# Nanobody mutations at the surface of a Doc toxin

The starting nanobody covers a surface near the N terminus of Doc (death on curing), a toxin from Leptolyngbyaceae. Its CDR1 loop lies against a helical patch of acidic and hydrophobic side chains, while CDR3 reaches a neighbouring strand. All structures and binding effects described here are computer predictions, not measurements.

Target sequence: MFEVIWLPVALDDLDRQFDFLNEKNADAADRAVRAILNASASLSNAPERGLLIPNTDQRKLRVFFGKYGYMLYYRIENQQVFILRVHHGREQRL

Starting nanobody: QVQLVESGGGLVQAGGSLRLSCAASGRTYRLSTMGWFRQAPGKEREIVGAINWIDDSTYYADSVRGRVTISRDYAQNTVYLQMNSLKPEDTAVYYCAAVYLPRNRLSIDESEYDYWGQGTQVTVSS

Predicted starting complex, target first:
């Protein structure tokens, strides 16, 4: 199984997603963070299921939550999955 | 950015029971593992048990096997250590500790714990 490791910038992204929702609905913020964390944990198993971003070593995985959800950006290296970024579904990364 | 506060320590007779609490505050979603450690006078600190914050898997040290249970209250961000059939050799300062980064595995290695409570004294009299 692959070890899933969150990079500091991705943890900052997670905090930002939490803080945005927590101003409006604390229960929704908790559920959103849980969904993102569960999706990242699922990458310990079959991590190649995310879409490969062309001309990079990065992949993206959609996290279903609410209307827009989130996008989890990661790369695979040496039996490890590095979580690179977390964007809200209305925040597009090229 | 996580703070841990233990409570529930005290004096108890051999054969008795005690429940320790560890309240976590701050960005607790960043945690992956909560652990209980203890240090008796003149001995090295040792793990008692741990619970993975994500999947609720648990570990218990052989020295306490069958006598302790770790559980958590998600709403209160609190982890409990229920200790039964207490013995004088269980006398120690008990520490709550947490692993900072989200991980999908249970950590039993003390060096991986980033946050520590101040400790609570448990004394078991014969």
């Amino acid at each position: 199984m692959f070890e899933v490791i969150w990079l500091p910038v991705a943890l900052d992204d997670l905090d930002r997603q939490f803080d945005f929702l927590n101003e409006k609905n604390a229960d929704a913020a908790d559920r959103a963070v849980r969904a993102i964390l569960n999706a990242s944990a699922s990458l310990s198993n079959a991590p190649e299921r995310g879409l490969l971003i062309p001309n990079t070593d990065q992949r993206k995985l959609r996290v279903f939550f609410g209307k827009y959800g989130y996008m989890l950006y990661y790369r695979i290296e040496n039996q490890q999955v590095f979580i690179l970024r977390v964007h809200h579904g209305r925040e597009q990364r090229l | 950015q996580v703070q841990l506060v233990e409570s529930g320590g005290g004096l108890v007779q051999a054969g008795g029971s005690l429940r320790l609490s560890c309240a976590a505050s701050g960005r607790t979603y960043r945690l992956s593992t909560m652990g209980w450690f203890r240090q008796a006078p003149g001995k090295e600190r040792e793990i008692v048990g741990a619970i993975n914050w994500i999947d609720d898997s648990t570990y218990y040290a052989d020295s306490v096997r069958g006598r302790v249970t770790i559980s958590r209250d998600y709403a209160q961000n609190t982890v409990y250590l229920q200790m039964n059939s207490l013995k004088p050799e269980d006398t120690a300062v008990y520490y709550c500790a947490a692993v900072y980064l989200p991980r999908n595995r249970l950590s039993i290695d003390e060096s991986e714990y980033d946050y520590w409570g101040q400790g609570t004294q448990v004394t078991v009299s014969s």

Residues are numbered sequentially along each chain, rather than by an antibody scheme. Every mutation is in the nanobody, and the residues it contacts belong to the target. Each step modifies the reference, the best design so far, and is compared with it.

## 1. Arg27Ile and Leu101Ile

Arg27 in CDR1 forms salt bridges with target Asp15 and Asp19, while Leu101 in CDR3 rests against Leu11. Replacing both with isoleucine ranks worse. No reliable pose emerges, but losing a positive charge beside the aspartates is a plausible cause.

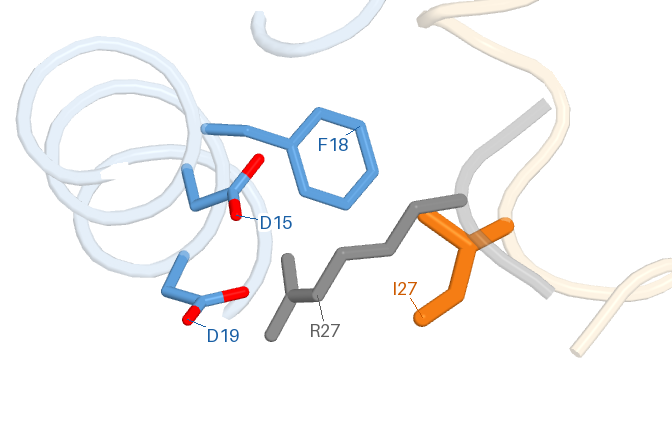
Arg27Ile beside Asp15, Phe18 and Asp19, with the old side chain gray, the new one orange and target residues blue. These views use one predicted model apiece and draw its polar contacts as dashes; the description keeps to bonds found in a majority of the models.

## 2. Trp53Val and Tyr100Asp

Trp53 in CDR2 grazes target Arg34, and Tyr100 in CDR3 grazes Leu11. The variant is superior by the score and becomes the reference. Neither new residue makes a lasting contact, and Leu101 leaves Leu11. Framework Arg72 no longer sits near target Arg34, so reduced charge repulsion may contribute.

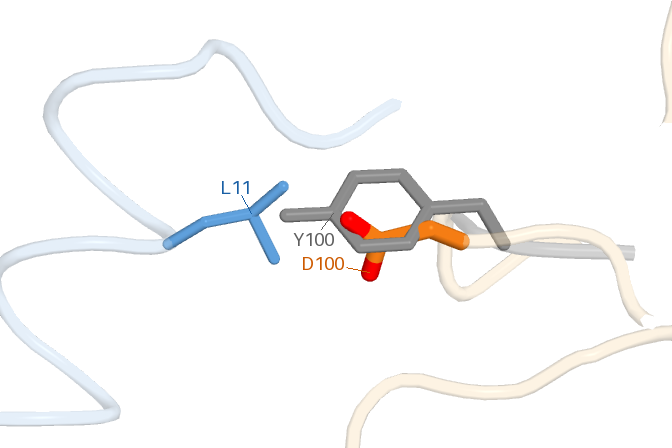
Tyr100Asp near target Leu11.

## 3. Arg27His and Arg30Ser

Both CDR1 arginines pair with target Asp15; Arg27 also reaches Asp19, and Arg30 lies against Leu11. Predicted binding is far weaker, and the pose is uncertain. Serine and a mostly neutral histidine probably cannot complement this acidic helix.

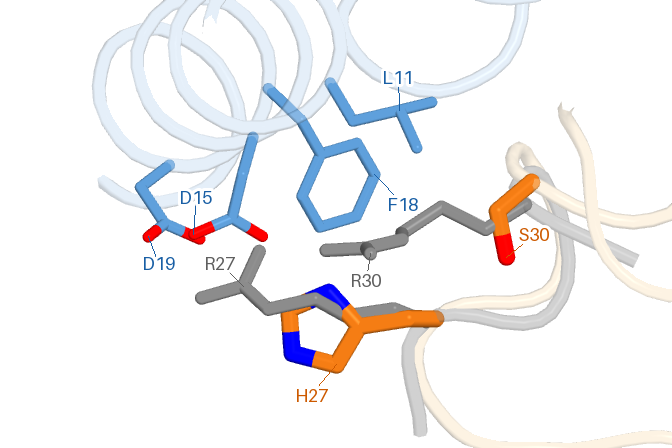
Arg27His and Arg30Ser with target Leu11, Asp15, Phe18 and Asp19.

## 4. Arg30Pro and Asn104Thr

Arg30 contacts target Leu11 and Asp15, while Asn104 in CDR3 hydrogen-bonds to the Phe2 backbone. This pair ranks worse. In a shifted pose, Thr104 bonds to the Val4 backbone and packs against Val4 and Ala41, and CDR2 engages Arg34 and Ala41. These gains apparently cannot offset the loosening of CDR1, where Pro30 has no stable contact, Arg27 loses Asp19 and Tyr29 loses Leu14.

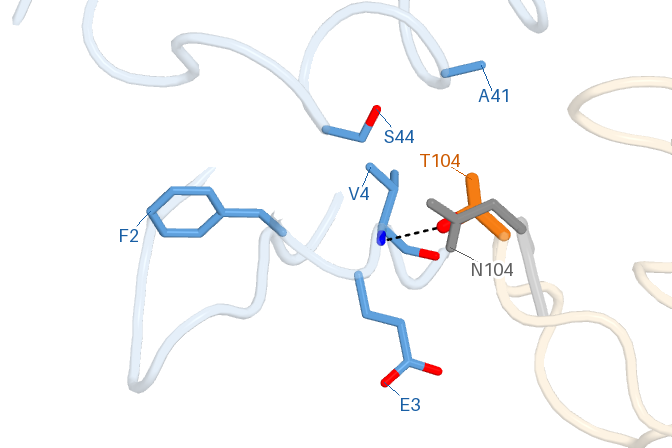
Asn104Thr among target Phe2, Glu3, Val4, Ala41 and Ser44.

## 5. Arg27Lys and Arg105His

Arg27 bridges target Asp15 and Asp19, and Arg105 in CDR3 pairs with Glu3. The result is inferior by the score. Lys27 keeps Asp15 but misses Asp19, His105 only brushes Glu3, and Pro102 loses its packing on Leu11 and Leu37. Arginine's broad charged group may span the aspartates better than lysine's tip, though either mutation could be responsible.

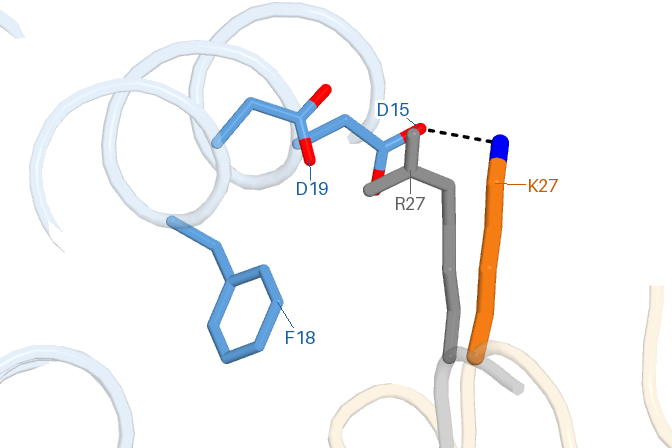
Arg27Lys beside target Asp15, Phe18 and Asp19.

## 6. Arg27Leu and Asn104Tyr

These mutations replace the arginine at target Asp15 and Asp19 and the asparagine at the Phe2 backbone. By the model, the variant is much less likely to bind. With no dependable pose, tyrosine cannot be judged separately, but leucine again removes the charge facing the aspartates.

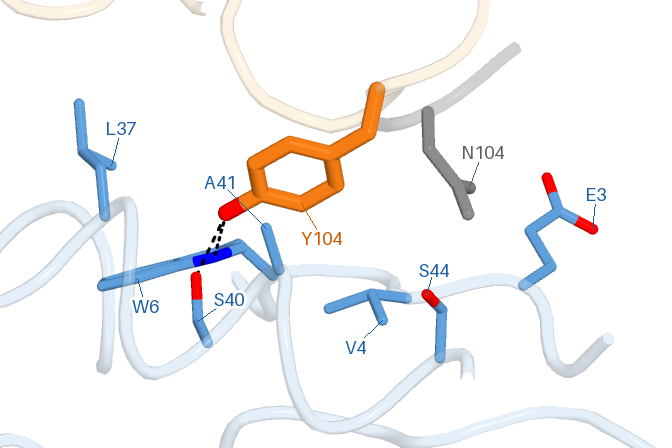
Asn104Tyr near target Val4, Trp6, Leu37 and Ala41.

## 7. Pro102Arg and Asn104Phe

Pro102 packs against target Trp6, Leu11 and Leu37, while Asn104 bonds to the Phe2 backbone. The design is predicted to bind more tightly and is carried forward. Arg102 makes a backbone-to-backbone hydrogen bond with Trp6, and Phe104 settles against Val4, Trp6 and Ala41. Neighbouring Arg103 gains packing on Glu3 and Ile5 and a salt bridge to Glu3. Both mutations may help, since removing proline frees a backbone NH and phenylalanine covers a nonpolar patch.

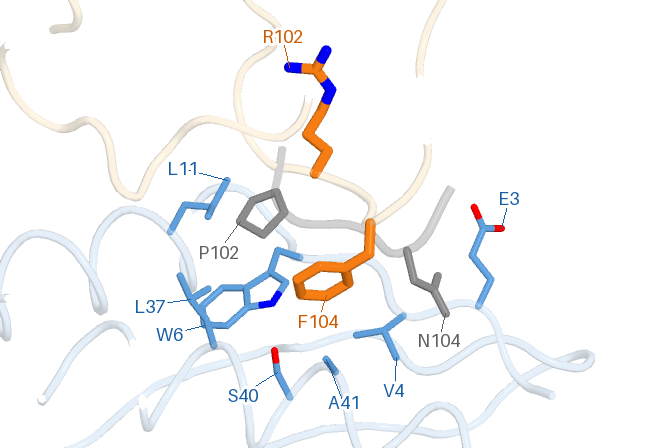
Pro102Arg and Asn104Phe with target Val4, Trp6, Leu11 and Ala41.

## 8. Asp100Glu and Arg103Tyr

Asp100 has no consistent partner, whereas Arg103 lies along target Glu3 and Ile5 and pairs with the glutamate. The variant ranks better and becomes the reference. Glu100 skims Leu11, and Tyr103 keeps the packing without the salt bridge. Nanobody Arg30 regains a salt bridge to Asp12, which may explain the improvement.

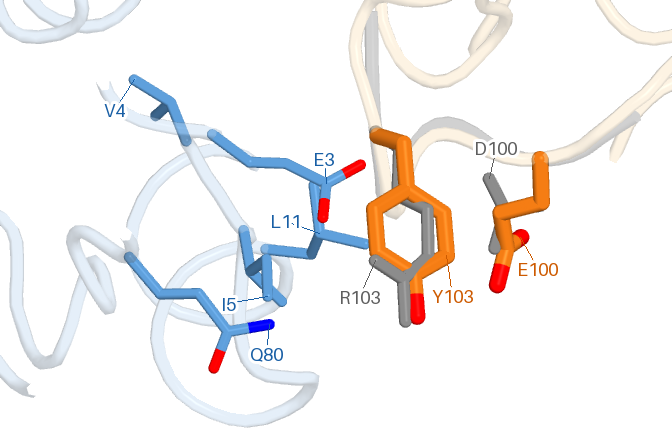
Asp100Glu and Arg103Tyr near target Glu3, Ile5 and Leu11.

## 9. Tyr29Phe and Phe104Pro

Tyr29 in CDR1 packs against target Leu14, Asp15, Phe18 and Val33 and hydrogen-bonds to Asp15. Phe104 covers Val4, Trp6 and Ala41. The mutations are predicted to weaken binding greatly. Phe29 preserves the packing but not the hydrogen bond, and Pro104 touches Met1 instead of the nonpolar patch. CDR3 rearranges: Arg102 loses its bond to Trp6, and Tyr103 moves to Val4 and Ala41. Both loops probably contribute to the loss.

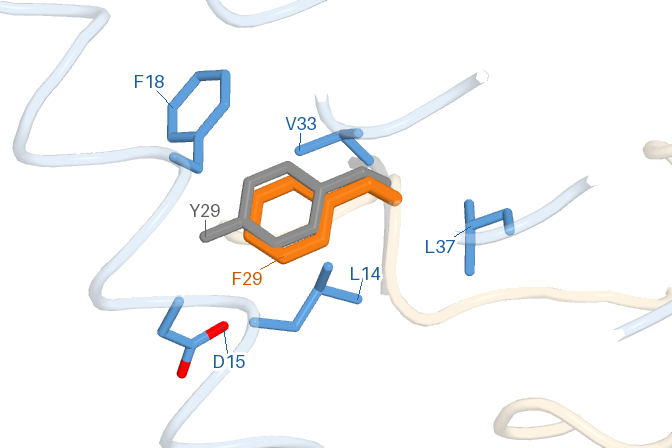
Tyr29Phe among target Leu14, Asp15, Phe18 and Val33.

## 10. Arg30Val and Arg102Tyr

Arg30 lies on target Leu11 and bridges Asp12 and Asp15, while Arg102 bonds to the Trp6 backbone. This combination ranks far worse and yields no trustworthy pose. Valine cannot form salt bridges, a likely cost, but tyrosine's share is unknown.

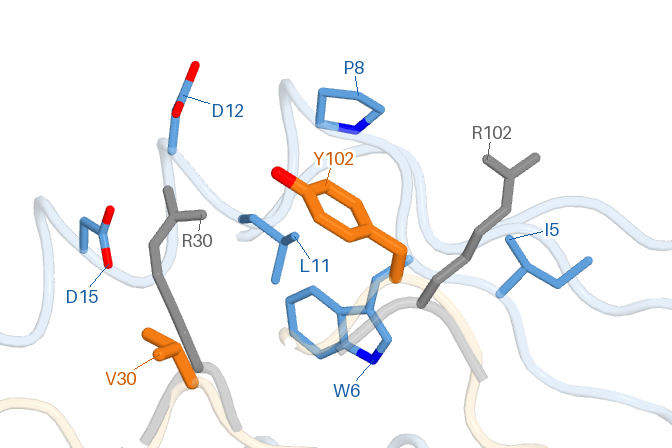
Arg30Val and Arg102Tyr with target Trp6, Leu11, Asp12 and Asp15.

## 11. Ser57Thr and Tyr103Arg

Ser57 in CDR2 has no persistent contact, and Tyr103 rests on target Glu3 and Ile5. The ranking is essentially unchanged, so the reference stays. Thr57 remains unengaged, while Arg103 keeps the packing and restores the Glu3 salt bridge. Either large side chain seems adequate, suggesting that tyrosine alone does not explain step 8.

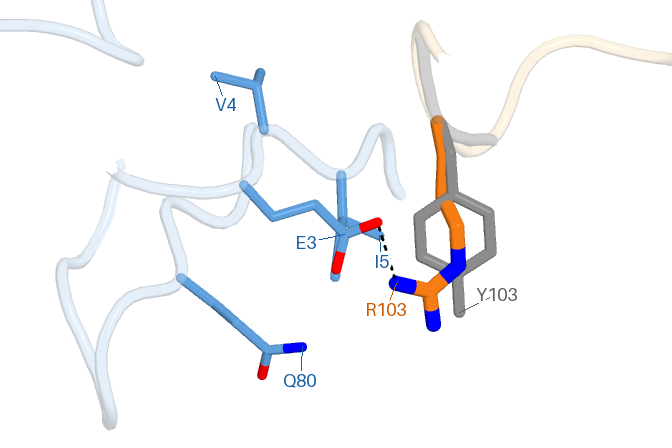
Tyr103Arg beside target Glu3, Val4 and Ile5.

## 12. Leu101Ser and Phe104Gln

In the reference, Leu101 packs against target Trp6 and Leu11, and Phe104 against Val4, Trp6 and Ala41. The variant is far inferior by the score. Ser101 makes no lasting contact and Gln104 merely brushes Val4, so these polar residues probably leave the hydrophobic surface poorly covered.

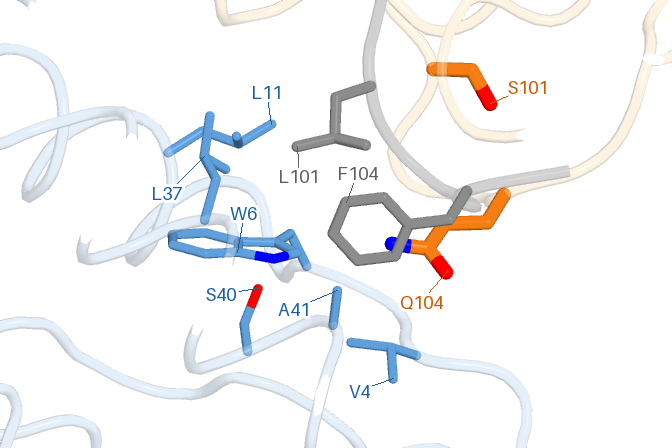
Leu101Ser and Phe104Gln with target Val4, Trp6, Leu11 and Ala41.

## 13. Asp55Gly and Phe104Pro

Asp55 in CDR2 has no regular partner, while Phe104 occupies the target's Val4, Trp6 and Ala41 patch. The model makes binding less likely. Gly55 stays unengaged, and Pro104 again meets Met1. Arg102 trades its Trp6 bond for a Glu3 salt bridge, and Tyr103 leaves Glu3 and Ile5. Proline, rigid and lacking a backbone NH, probably misaligns the loop.

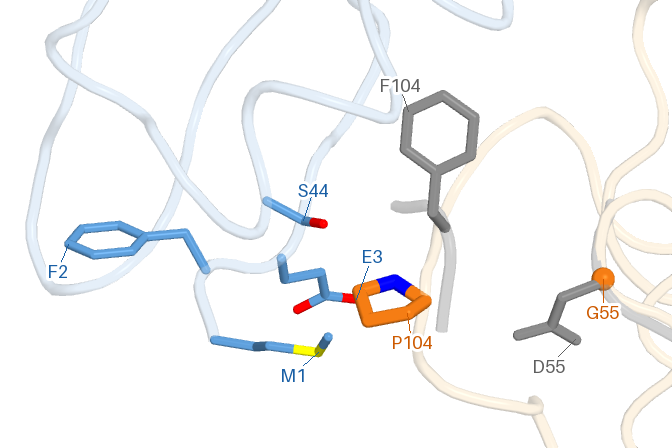
Asp55Gly and Phe104Pro with target Met1, Phe2, Glu3 and Ser44, the old binder overlaid on the new pose.

## 14. Arg102Val and Arg105His

Arg102 bonds to the target's Trp6 backbone, and Arg105 pairs with Glu3. The design is predicted to bind much more weakly. Val102 retains the backbone bond, but His105 hardly reaches Glu3 and Leu101 slips off Leu11. As in step 5, losing the Glu3 salt bridge is a likely cost, though valine may add to it.

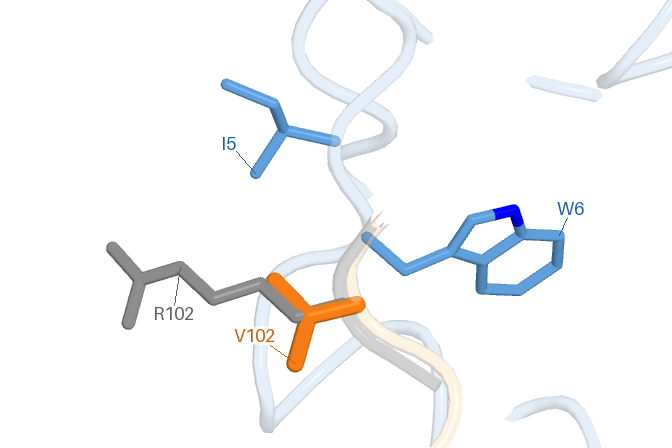
Arg102Val beside target Ile5 and Trp6.

## 15. Arg27Gly and Tyr29Trp

Arg27 pairs with target Asp15 and Asp19, while Tyr29 hydrogen-bonds to Asp15 and sits against Leu14, Phe18 and Val33. The pair ranks much worse. Gly27 has no stable contact, and Trp29 extends the packing to Leu11 but loses the hydrogen bond. The larger ring apparently cannot compensate for the missing polar interactions.

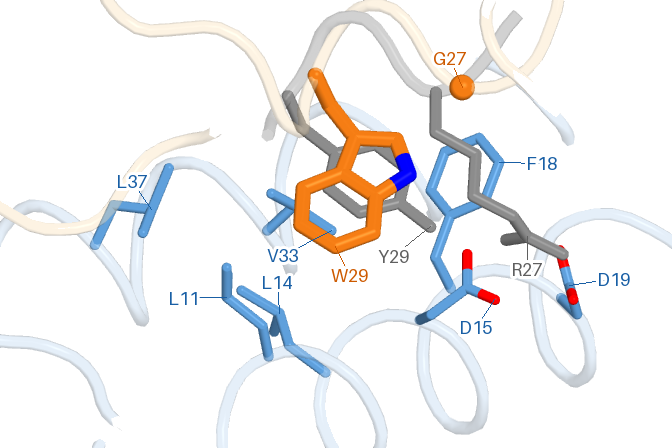
Arg27Gly and Tyr29Trp with target Leu11, Leu14, Asp15, Phe18 and Asp19.

## 16. Glu100Val and Arg102Leu

Glu100 skims target Leu11, and Arg102 holds the Trp6 backbone. Predicted binding weakens sharply. Val100 still only skims Leu11, while Leu102 grazes Val4 and Ile5 without bonding to Trp6. Leucine has the same backbone groups as arginine, so the loop has probably moved; the contacts do not show why.

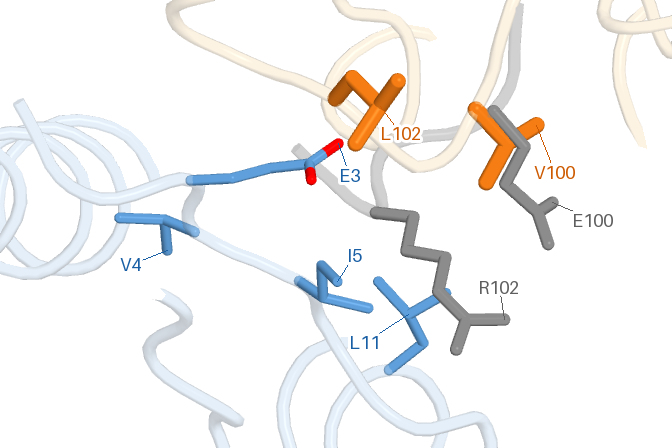
Glu100Val and Arg102Leu with target Val4, Ile5 and Leu11, the old binder overlaid on the new pose.

## 17. Val53Trp and Phe104Pro

Val53 makes no consistent contact, whereas Phe104 packs against target Val4, Trp6 and Ala41. This variant is inferior by the score. The pose shifts, Trp53 finds no lasting partner, and CDR3 rearranges as in step 13. The same displacement to Met1 with different accompanying mutations points to Pro104 as the likely cause.

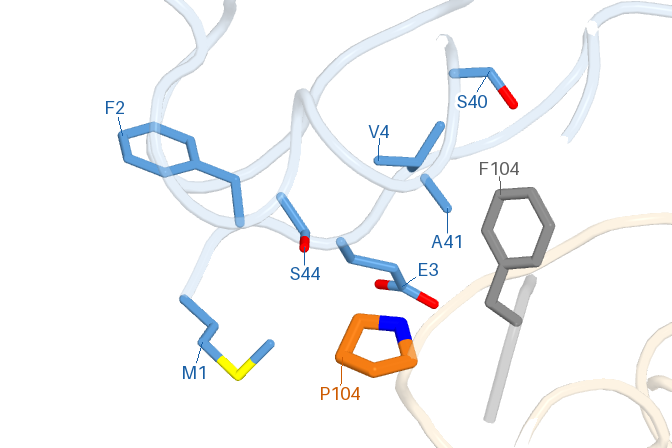
Phe104Pro near target Met1, Val4 and Ala41.

## 18. Leu101Met and Phe104Met

Leu101 rests on target Trp6 and Leu11, and Phe104 on Val4, Trp6 and Ala41. The double methionine ranks about level with the reference, which is retained. Met101 packs against Trp6 and Leu37, while Met104 covers the same patch as phenylalanine and adds a backbone bond to Val4. Hydrophobic bulk seems to matter more here than an aromatic ring.

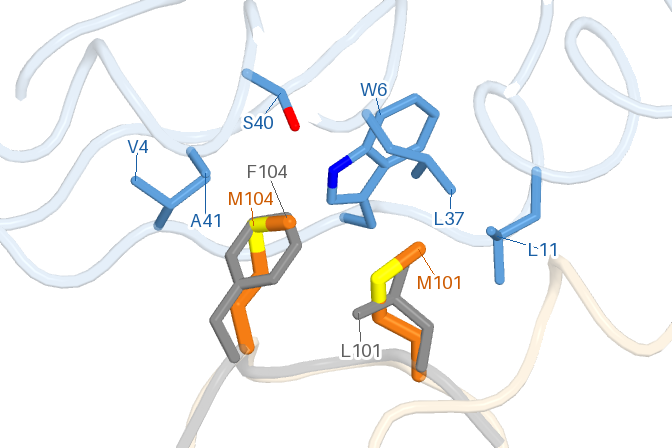
Leu101Met and Phe104Met with target Val4, Trp6, Leu37 and Ala41.

## The best design and what the target favors

The best design is that of step 8, carrying Trp53Val, Tyr100Glu, Pro102Arg, Arg103Tyr and Asn104Phe. It ranks far better than the start, and its interface is predicted with confidence.

Final nanobody: QVQLVESGGGLVQAGGSLRLSCAASGRTYRLSTMGWFRQAPGKEREIVGAINVIDDSTYYADSVRGRVTISRDYAQNTVYLQMNSLKPEDTAVYYCAAVELRYFRLSIDESEYDYWGQGTQVTVSS

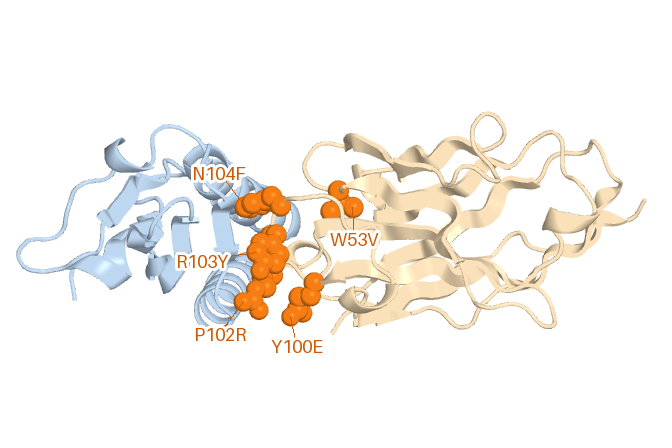
The final complex, with the target pale blue, the nanobody pale orange and side chains that differ from the start as orange spheres.

Because the mutations come in pairs, preferences at single positions are inferences. In CDR1, the predictions favor Arg27 and Arg30 facing the target's Asp12, Asp15 and Asp19. They also favor Tyr29, which combines hydrophobic packing with a hydrogen bond to Asp15.

In CDR3, they favor sizeable hydrophobic side chains, leucine or methionine at 101 and phenylalanine or methionine at 104, around target Trp6. Arginine fares best at 102, with its backbone bonded to Trp6. Tyrosine or arginine suits 103, over target Glu3 and Ile5, and Arg105 supplies a salt bridge to Glu3. CDR2 makes no steady contribution to the contacts.

The predictions argue against replacing the CDR1 arginines or Arg105, making positions 101 and 104 polar, or placing proline at 104.